# Side-chain swaps in a minibinder against a ParB/Sulfiredoxin domain-containing protein

The target is a ParB/Sulfiredoxin domain-containing protein from Streptosporangiales.

Target sequence: MMTEVETFRLMGWTWDVSAAKKYAASRHPGGHLRPRHWAGLLALIDIDQAHAELVDLSEPLIAVPASPRGGPLVIDGWHRIARALREGVTELPVILLSKEEEYACRIHGGSRCNGWA

Starting binder: MEPEEKLFNFILRRLKKKGLSKEFDEEALREHVKILLELIEESDKIDTDPEIAKFQRLVRRKMREARARQ

Modelled complex:
């Protein structure tokens, strides 16, 4: 039955993570992130702790440029961040999507593209 | 109180409830708060979590008030 679409929601924004994974497929991560830098946002994100123990930390996270300032926002891999914090892992691999790819994955949020101009 | 400080304090309160108050980098969180404010201002939907939705409405009102003072 039915198509399975994974989404990420934050502050009324929604991204299609299934589509984001397709954009990220076969790419090498262009960088890393530090879980400590992202830990504060766990205040806003529900984590299934049992699921977090099963994730593969070598699988790259996915981030999008989320504002006119272009600051990255992780939309896939929050359970990897949670596990990394618990285990003291200091860096995780990440793929940053382009502004076009972010807009293509955006289900809700705003109607503006490329830094919301 | 400035919208950035209100959102930052809201996040701190939730981190304490989750037992995460010692796990984060404050400077990084303050930068993320700026991104979150832009998301809140531009959003076409209110979050389904009632506590977050209440804060979204409060922050939007404060940002409108700040712009009106210019």

All structures and binding effects here are computed predictions, not measurements.

## Round 1: L15T+E38W+I40Y+K45H

Predicted engagement of the target by the L15T+E38W+I40Y+K45H variant wanes sharply, so the starting design remains the incumbent. In the binder's second helix, W38 gains packing against target W13 and A66 but gives up glutamate's hydrogen bond to target S67 and salt bridge to target R69. Binder T15 and Y40 keep their predecessors' partners, and H45 adds target G12. The lost polar bonds may matter, but no single swap can be blamed.

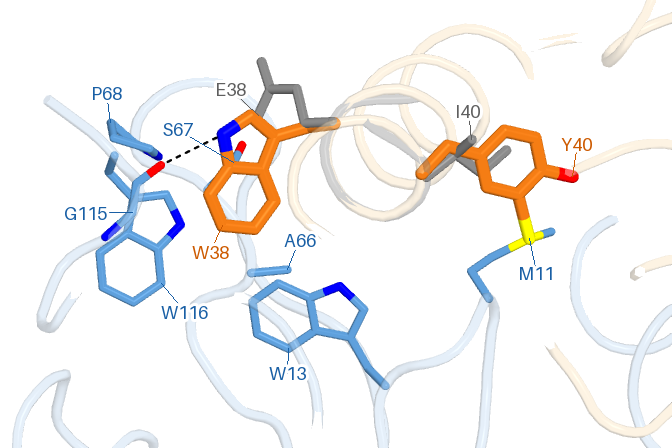
E38W and I40Y, with old side chains gray, new ones orange, and target residues including M11, W13, S67 and W116 blue. Only one of the repeated predictions is pictured each time, with dashes for its possible hydrogen bonds; the text counts only contacts that most of the models share.

## Round 2: R14F+A28N

Variant R14F+A28N, modelled against the target, shows a loss in affinity and is dropped. In the binder's first helix, R14 hydrogen-bonds to the backbone of target A43; phenylalanine cannot, and only grazes target L44. Binder N28 adds a hydrogen bond to target H37, which apparently does not compensate.

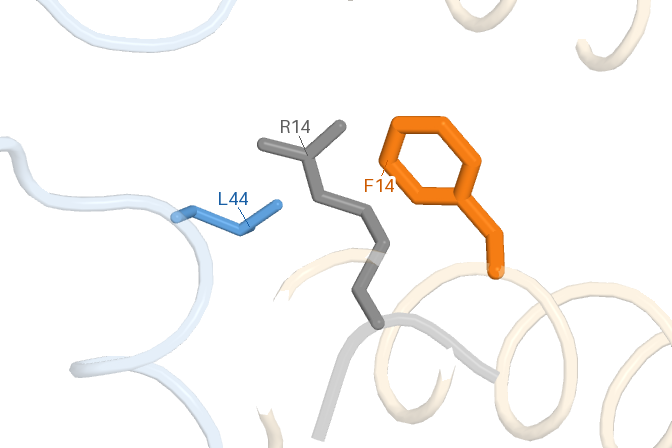
R14F beside target L44, with the old binder laid onto the new pose.

## Round 3: L15E+D44S+D47W+Q56W

Versus the incumbent, L15E+D44S+D47W+Q56W is predicted to bind far worse and is discarded. Binder position 44 loses its hold on target G109, and positions 47 and 56 lose theirs on target M11. Binder E15 gains a hydrogen bond to the backbone of target A43, but sets a charge against nonpolar target G40 and A43. Either the lost contacts or that mismatch could be costly.

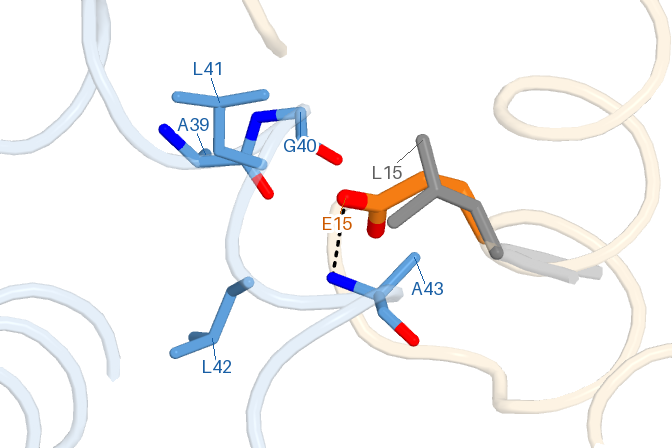
L15E against the target stretch from A39 to A43.

## Round 4: R14M+L36F

Modelled engagement by the R14M+L36F variant wanes, and the incumbent stands. Binder M14 still touches target A43 but lacks arginine's hydrogen bond. In the second helix, F36 keeps leucine's contacts with target L10, L41 and L44 and adds L73. The missing bond is again a suspect, although the larger ring may also fit poorly.

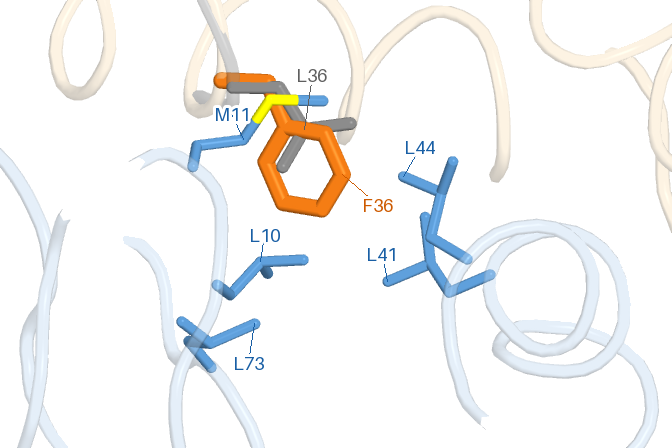
L36F among target L10, M11, L41, L44 and L73.

## Round 5: E23Q+D47V

Variant E23Q+D47V shows essentially no change in computed affinity and is not kept. Binder loop position 23 only skims the target with either residue. Binder V47 rests against target M11 instead of hydrogen-bonding to its backbone, and binder S43 and Q56 lose their bonds to it too. These bonds seem dispensable, or else new nonpolar contact offsets them.

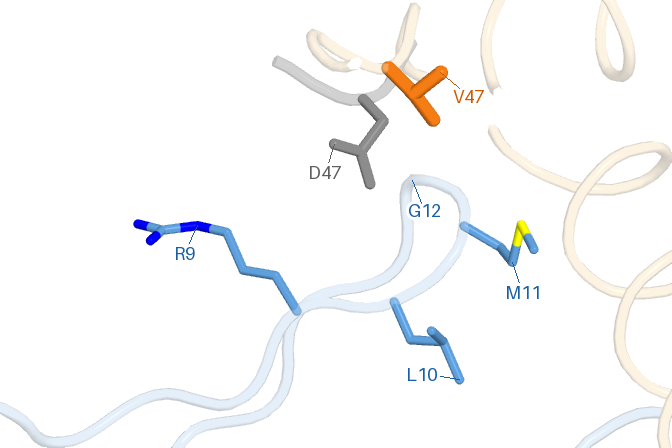
D47V beside target R9, L10, M11 and G12.

## Round 6: R69A

Versus the incumbent, R69A is expected to bind about equally well and is not adopted. Neither arginine nor alanine makes lasting contact with the target from this end of the binder's third helix, which probably explains the tie.

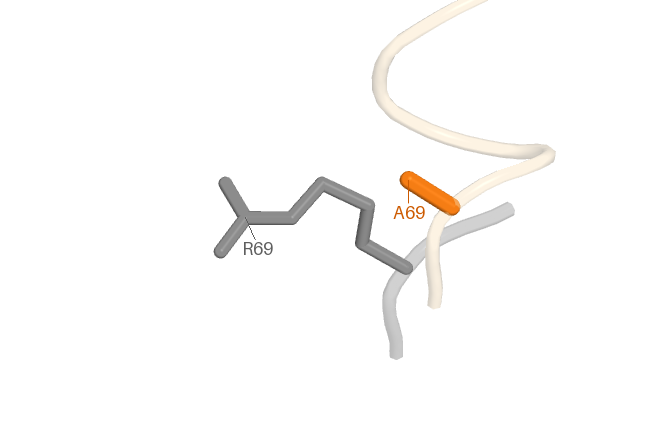
The binder's R69A swap, with no target residue close enough to draw.

## Round 7: D44P+K45E

Predicted engagement by the D44P+K45E variant persists roughly unchanged, and the incumbent stays. In the loop after the binder's second helix, P44 abandons aspartate's hydrogen bonds to target G109. Binder E45 keeps lysine's contact with target H108 and adds G12. This loop appears to need neither those bonds nor a particular charge at position 45.

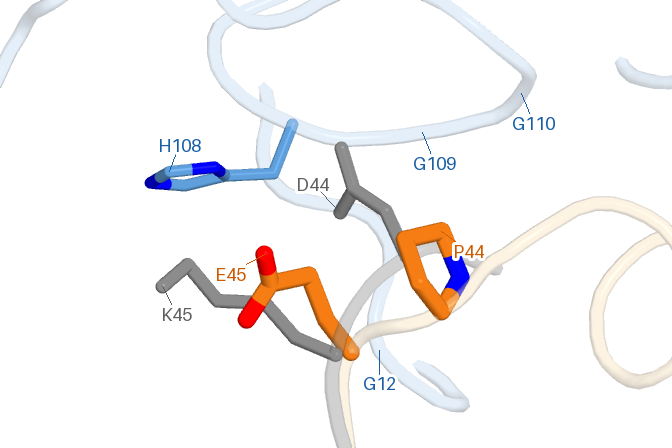
K45E and D44P near target G12, H108, G109 and G110.

## Round 8: A28S

Variant A28S, modelled against the target, shows no appreciable change in affinity and is set aside. Alanine and serine both sit against target H37 from the binder's second helix, and the added hydroxyl finds no hydrogen-bond partner on the target.

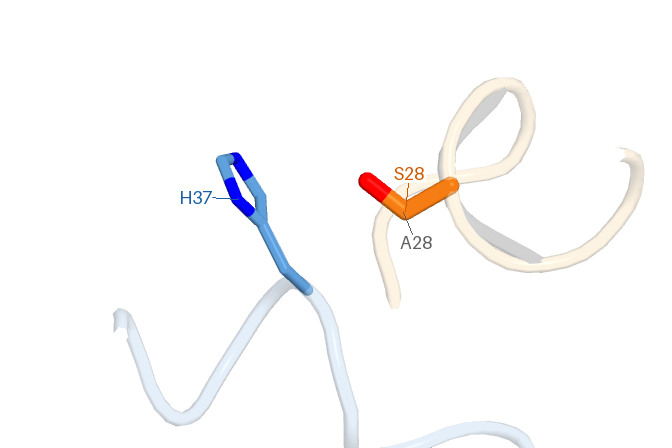
A28S next to target H37.

## Round 9: L7Y+R14I+L15A+E42V

Versus the incumbent, L7Y+R14I+L15A+E42V is predicted to bind much worse and is rejected. Binder I14 loses the hydrogen bond to target A43, while the short A15 leaves target G40 and scarcely reaches A43. Binder Y7 gains packing with target M11, and position 42 shifts from target W116 to W13. A loosened first helix is a plausible cause.

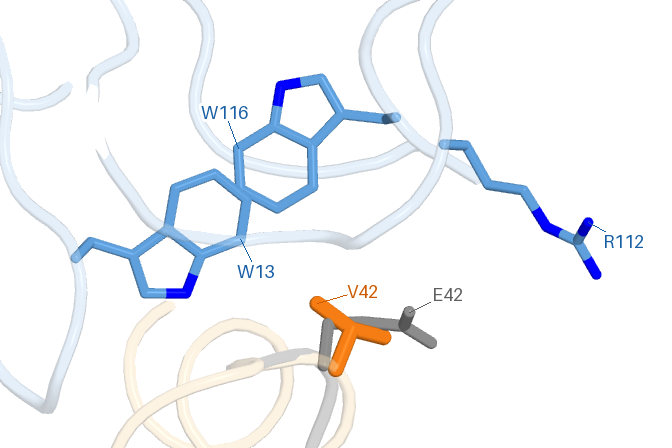
E42V near target W13, R112 and W116.

## Round 10: K18V+A28G+D44T+K45S

Computed engagement by the K18V+A28G+D44T+K45S variant holds about steady, leaving the incumbent in place. Binder V18 loses lysine's hydrogen bonds to the backbones of target L42 and I45, and binder G28 only brushes target H37. In the binder loop, T44 keeps the bonds to target G109, and S45 trades target H108 for G12. New contacts from binder E31 and H32 to target H37 may offset the losses.

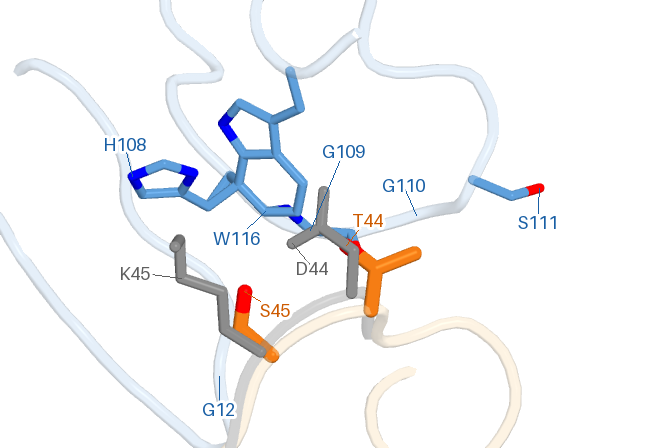
K45S and D44T near target G12, H108, G109 and G110.

## Round 11: L15M+E42H

Variant L15M+E42H shows a gain in predicted affinity and becomes the incumbent. Binder M15 keeps leucine's contacts with target G40 and A43 and extends to A39. Binder H42 lies against target W116, as glutamate did. A long, flexible, nonpolar chain may suit the small residues facing position 15, which fits the losses in variants carrying threonine, glutamate or alanine there. Neither swap is tested alone, however.

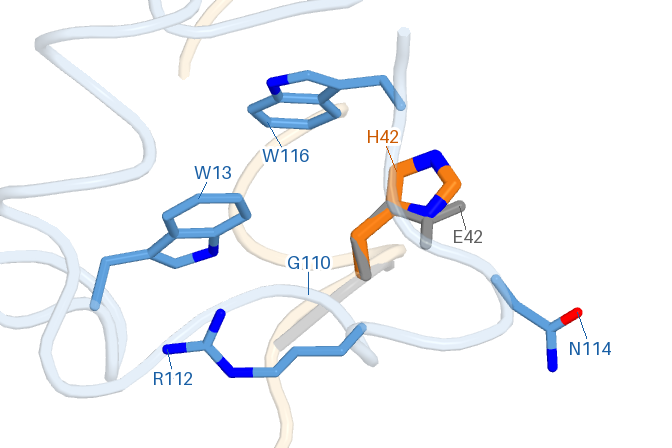
E42H near target W13, G110, R112 and W116.

## Round 12: K22R+I40M+D47V+Q56V

Versus the new incumbent, K22R+I40M+D47V+Q56V is expected to bind worse and is dropped. Binder position 22 remains peripheral. Binder M40, V47 and V56 all touch target M11, but the valines cannot replace the old side-chain hydrogen bonds to its backbone. Since round 5 loses those bonds without evident cost, altered shape at position 40 or 56 may matter more.

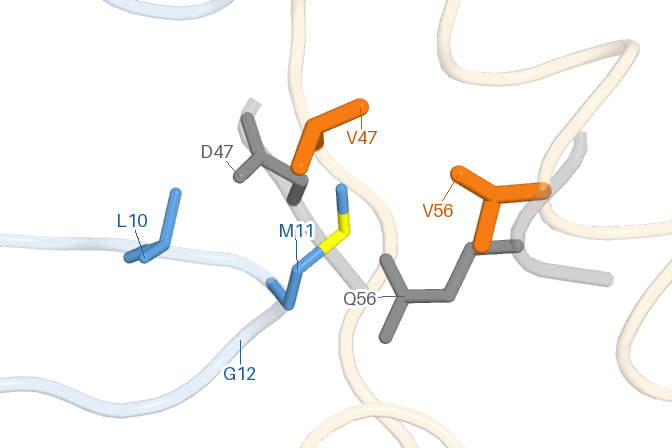
D47V and Q56V around target L10, M11 and G12.

## Round 13: I46P

Predicted engagement by the I46P variant intensifies, and the swap joins the incumbent. Isoleucine and proline alike only graze target G12, so direct contact does not explain the gain. Proline restricts the backbone and may hold this binder loop in a favorable shape. Elsewhere, binder T48 now meets target R9, and binder L36 regains target L44.

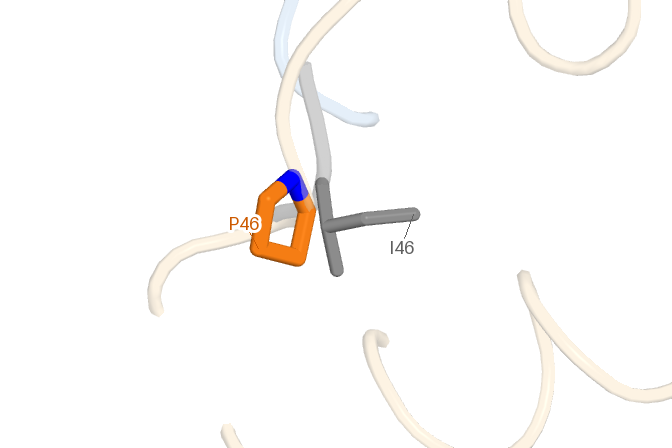
I46P in the binder loop, with no target residue near enough to draw.

## Round 14: F10L+K18I+H32Y+S43I

Variant F10L+K18I+H32Y+S43I, modelled against the target, shows a large loss in affinity and is discarded. Three swaps remove hydrogen bonds to the target backbone: K18I to A43 and I45, H32Y to H37, and S43I to M11. Binder L10 largely withdraws from target L44, and binder R14 loses its bond to target A43. Earlier ties tolerate lost bonds at binder positions 18 and 43, so suspicion falls on the other changes or on their sum.

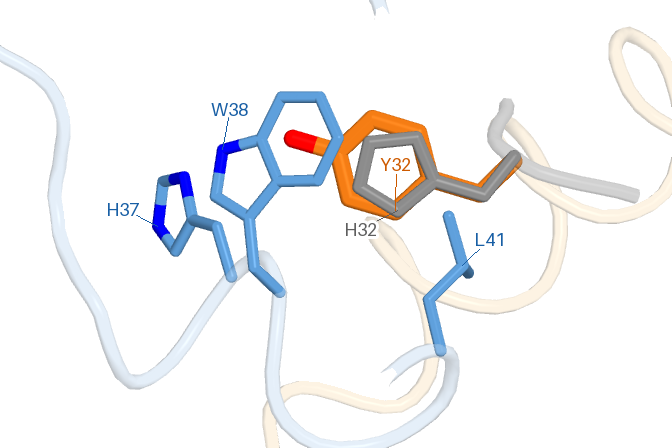
H32Y against target H37, W38 and L41.

## Round 15: N9Q+E38H+F55A+K62M

Versus the incumbent, N9Q+E38H+F55A+K62M is predicted to bind better, and all four swaps are carried forward. Of these positions, only 38 steadily touches the target. Binder E38 by now lacks its salt bridge, and histidine keeps its contacts with target S67 and W116 while adding P68. A compact ring may fit better than round 1's tryptophan, but the other swaps could act through the binder's fold. The gain comes despite binder K34 approaching the similarly charged target R69.

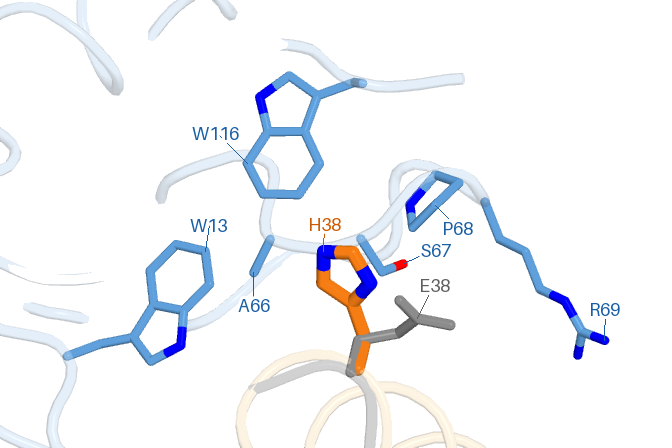
E38H near target S67, P68, R69 and W116.

## Round 16: L20F+I35K

Modelled engagement by the L20F+I35K variant wanes, so the incumbent stands. Binder loop residue F20 touches target L42 and A43, as leucine did. In the second helix, K35 keeps target G71, adds A66 and G70, and hydrogen-bonds to the backbone of target P72. The cost of partly burying a charge may outweigh these additions, as may the contacts that binder I11, M15 and E23 lose around target A39 and G40.

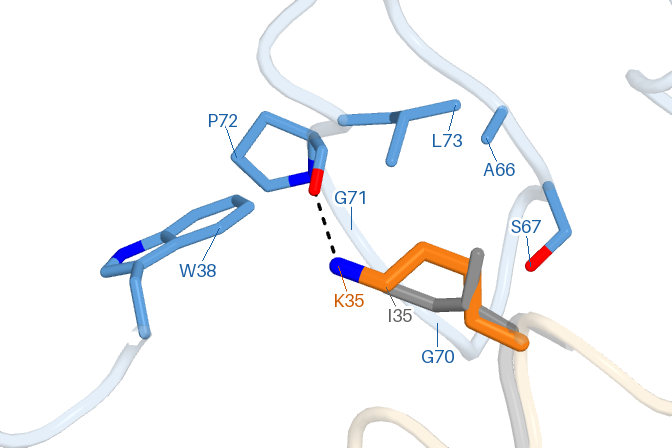
I35K beside target A66, G70, G71 and P72.

## The final design: N9Q+L15M+E38H+E42H+I46P+F55A+K62M

The best design is the incumbent from round 15, which is predicted to bind far better than the start.

Final binder: MEPEEKLFQFILRRMKKKGLSKEFDEEALREHVKILLHLIEHSDKPDTDPEIAKAQRLVRRMMREARARQ

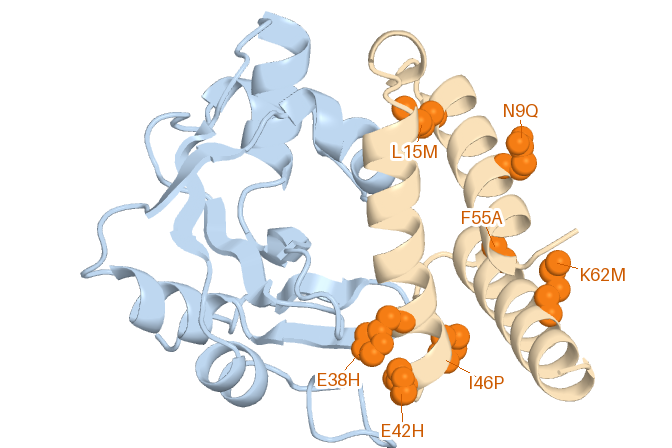
The final complex, with the target pale blue, the binder pale orange, and side chains that differ from the start as orange spheres.

## What the target wants

Along the target helix from R36 to L44, the predictions favor nonpolar packing edged by hydrogen bonds to the backbone. Binder I11, M15, L20 and L36 supply the packing, with a long nonpolar chain preferred at position 15. Binder R14 and H32 supply bonds that seem worth keeping, while K18 appears more negotiable.

Around target L10, M11 and W13, the favored design retains hydrophobic binder L36, L39, I40 and I52, along with polar Q56. Near target S67, W116 and G110, histidines at binder positions 38 and 42 accompany predicted gains. Proline at binder position 46 is the only improvement isolated by a single swap, whereas positions 23, 28, 44, 45 and 69 tolerate some change.

The predictions argue against short or polar residues at binder position 15, nonpolar ones at 14, tryptophan at 38, lysine at 35, and the replacements tried for H32, L36, I40 and Q56. Each of these cautions rests on combined swaps and remains an inference.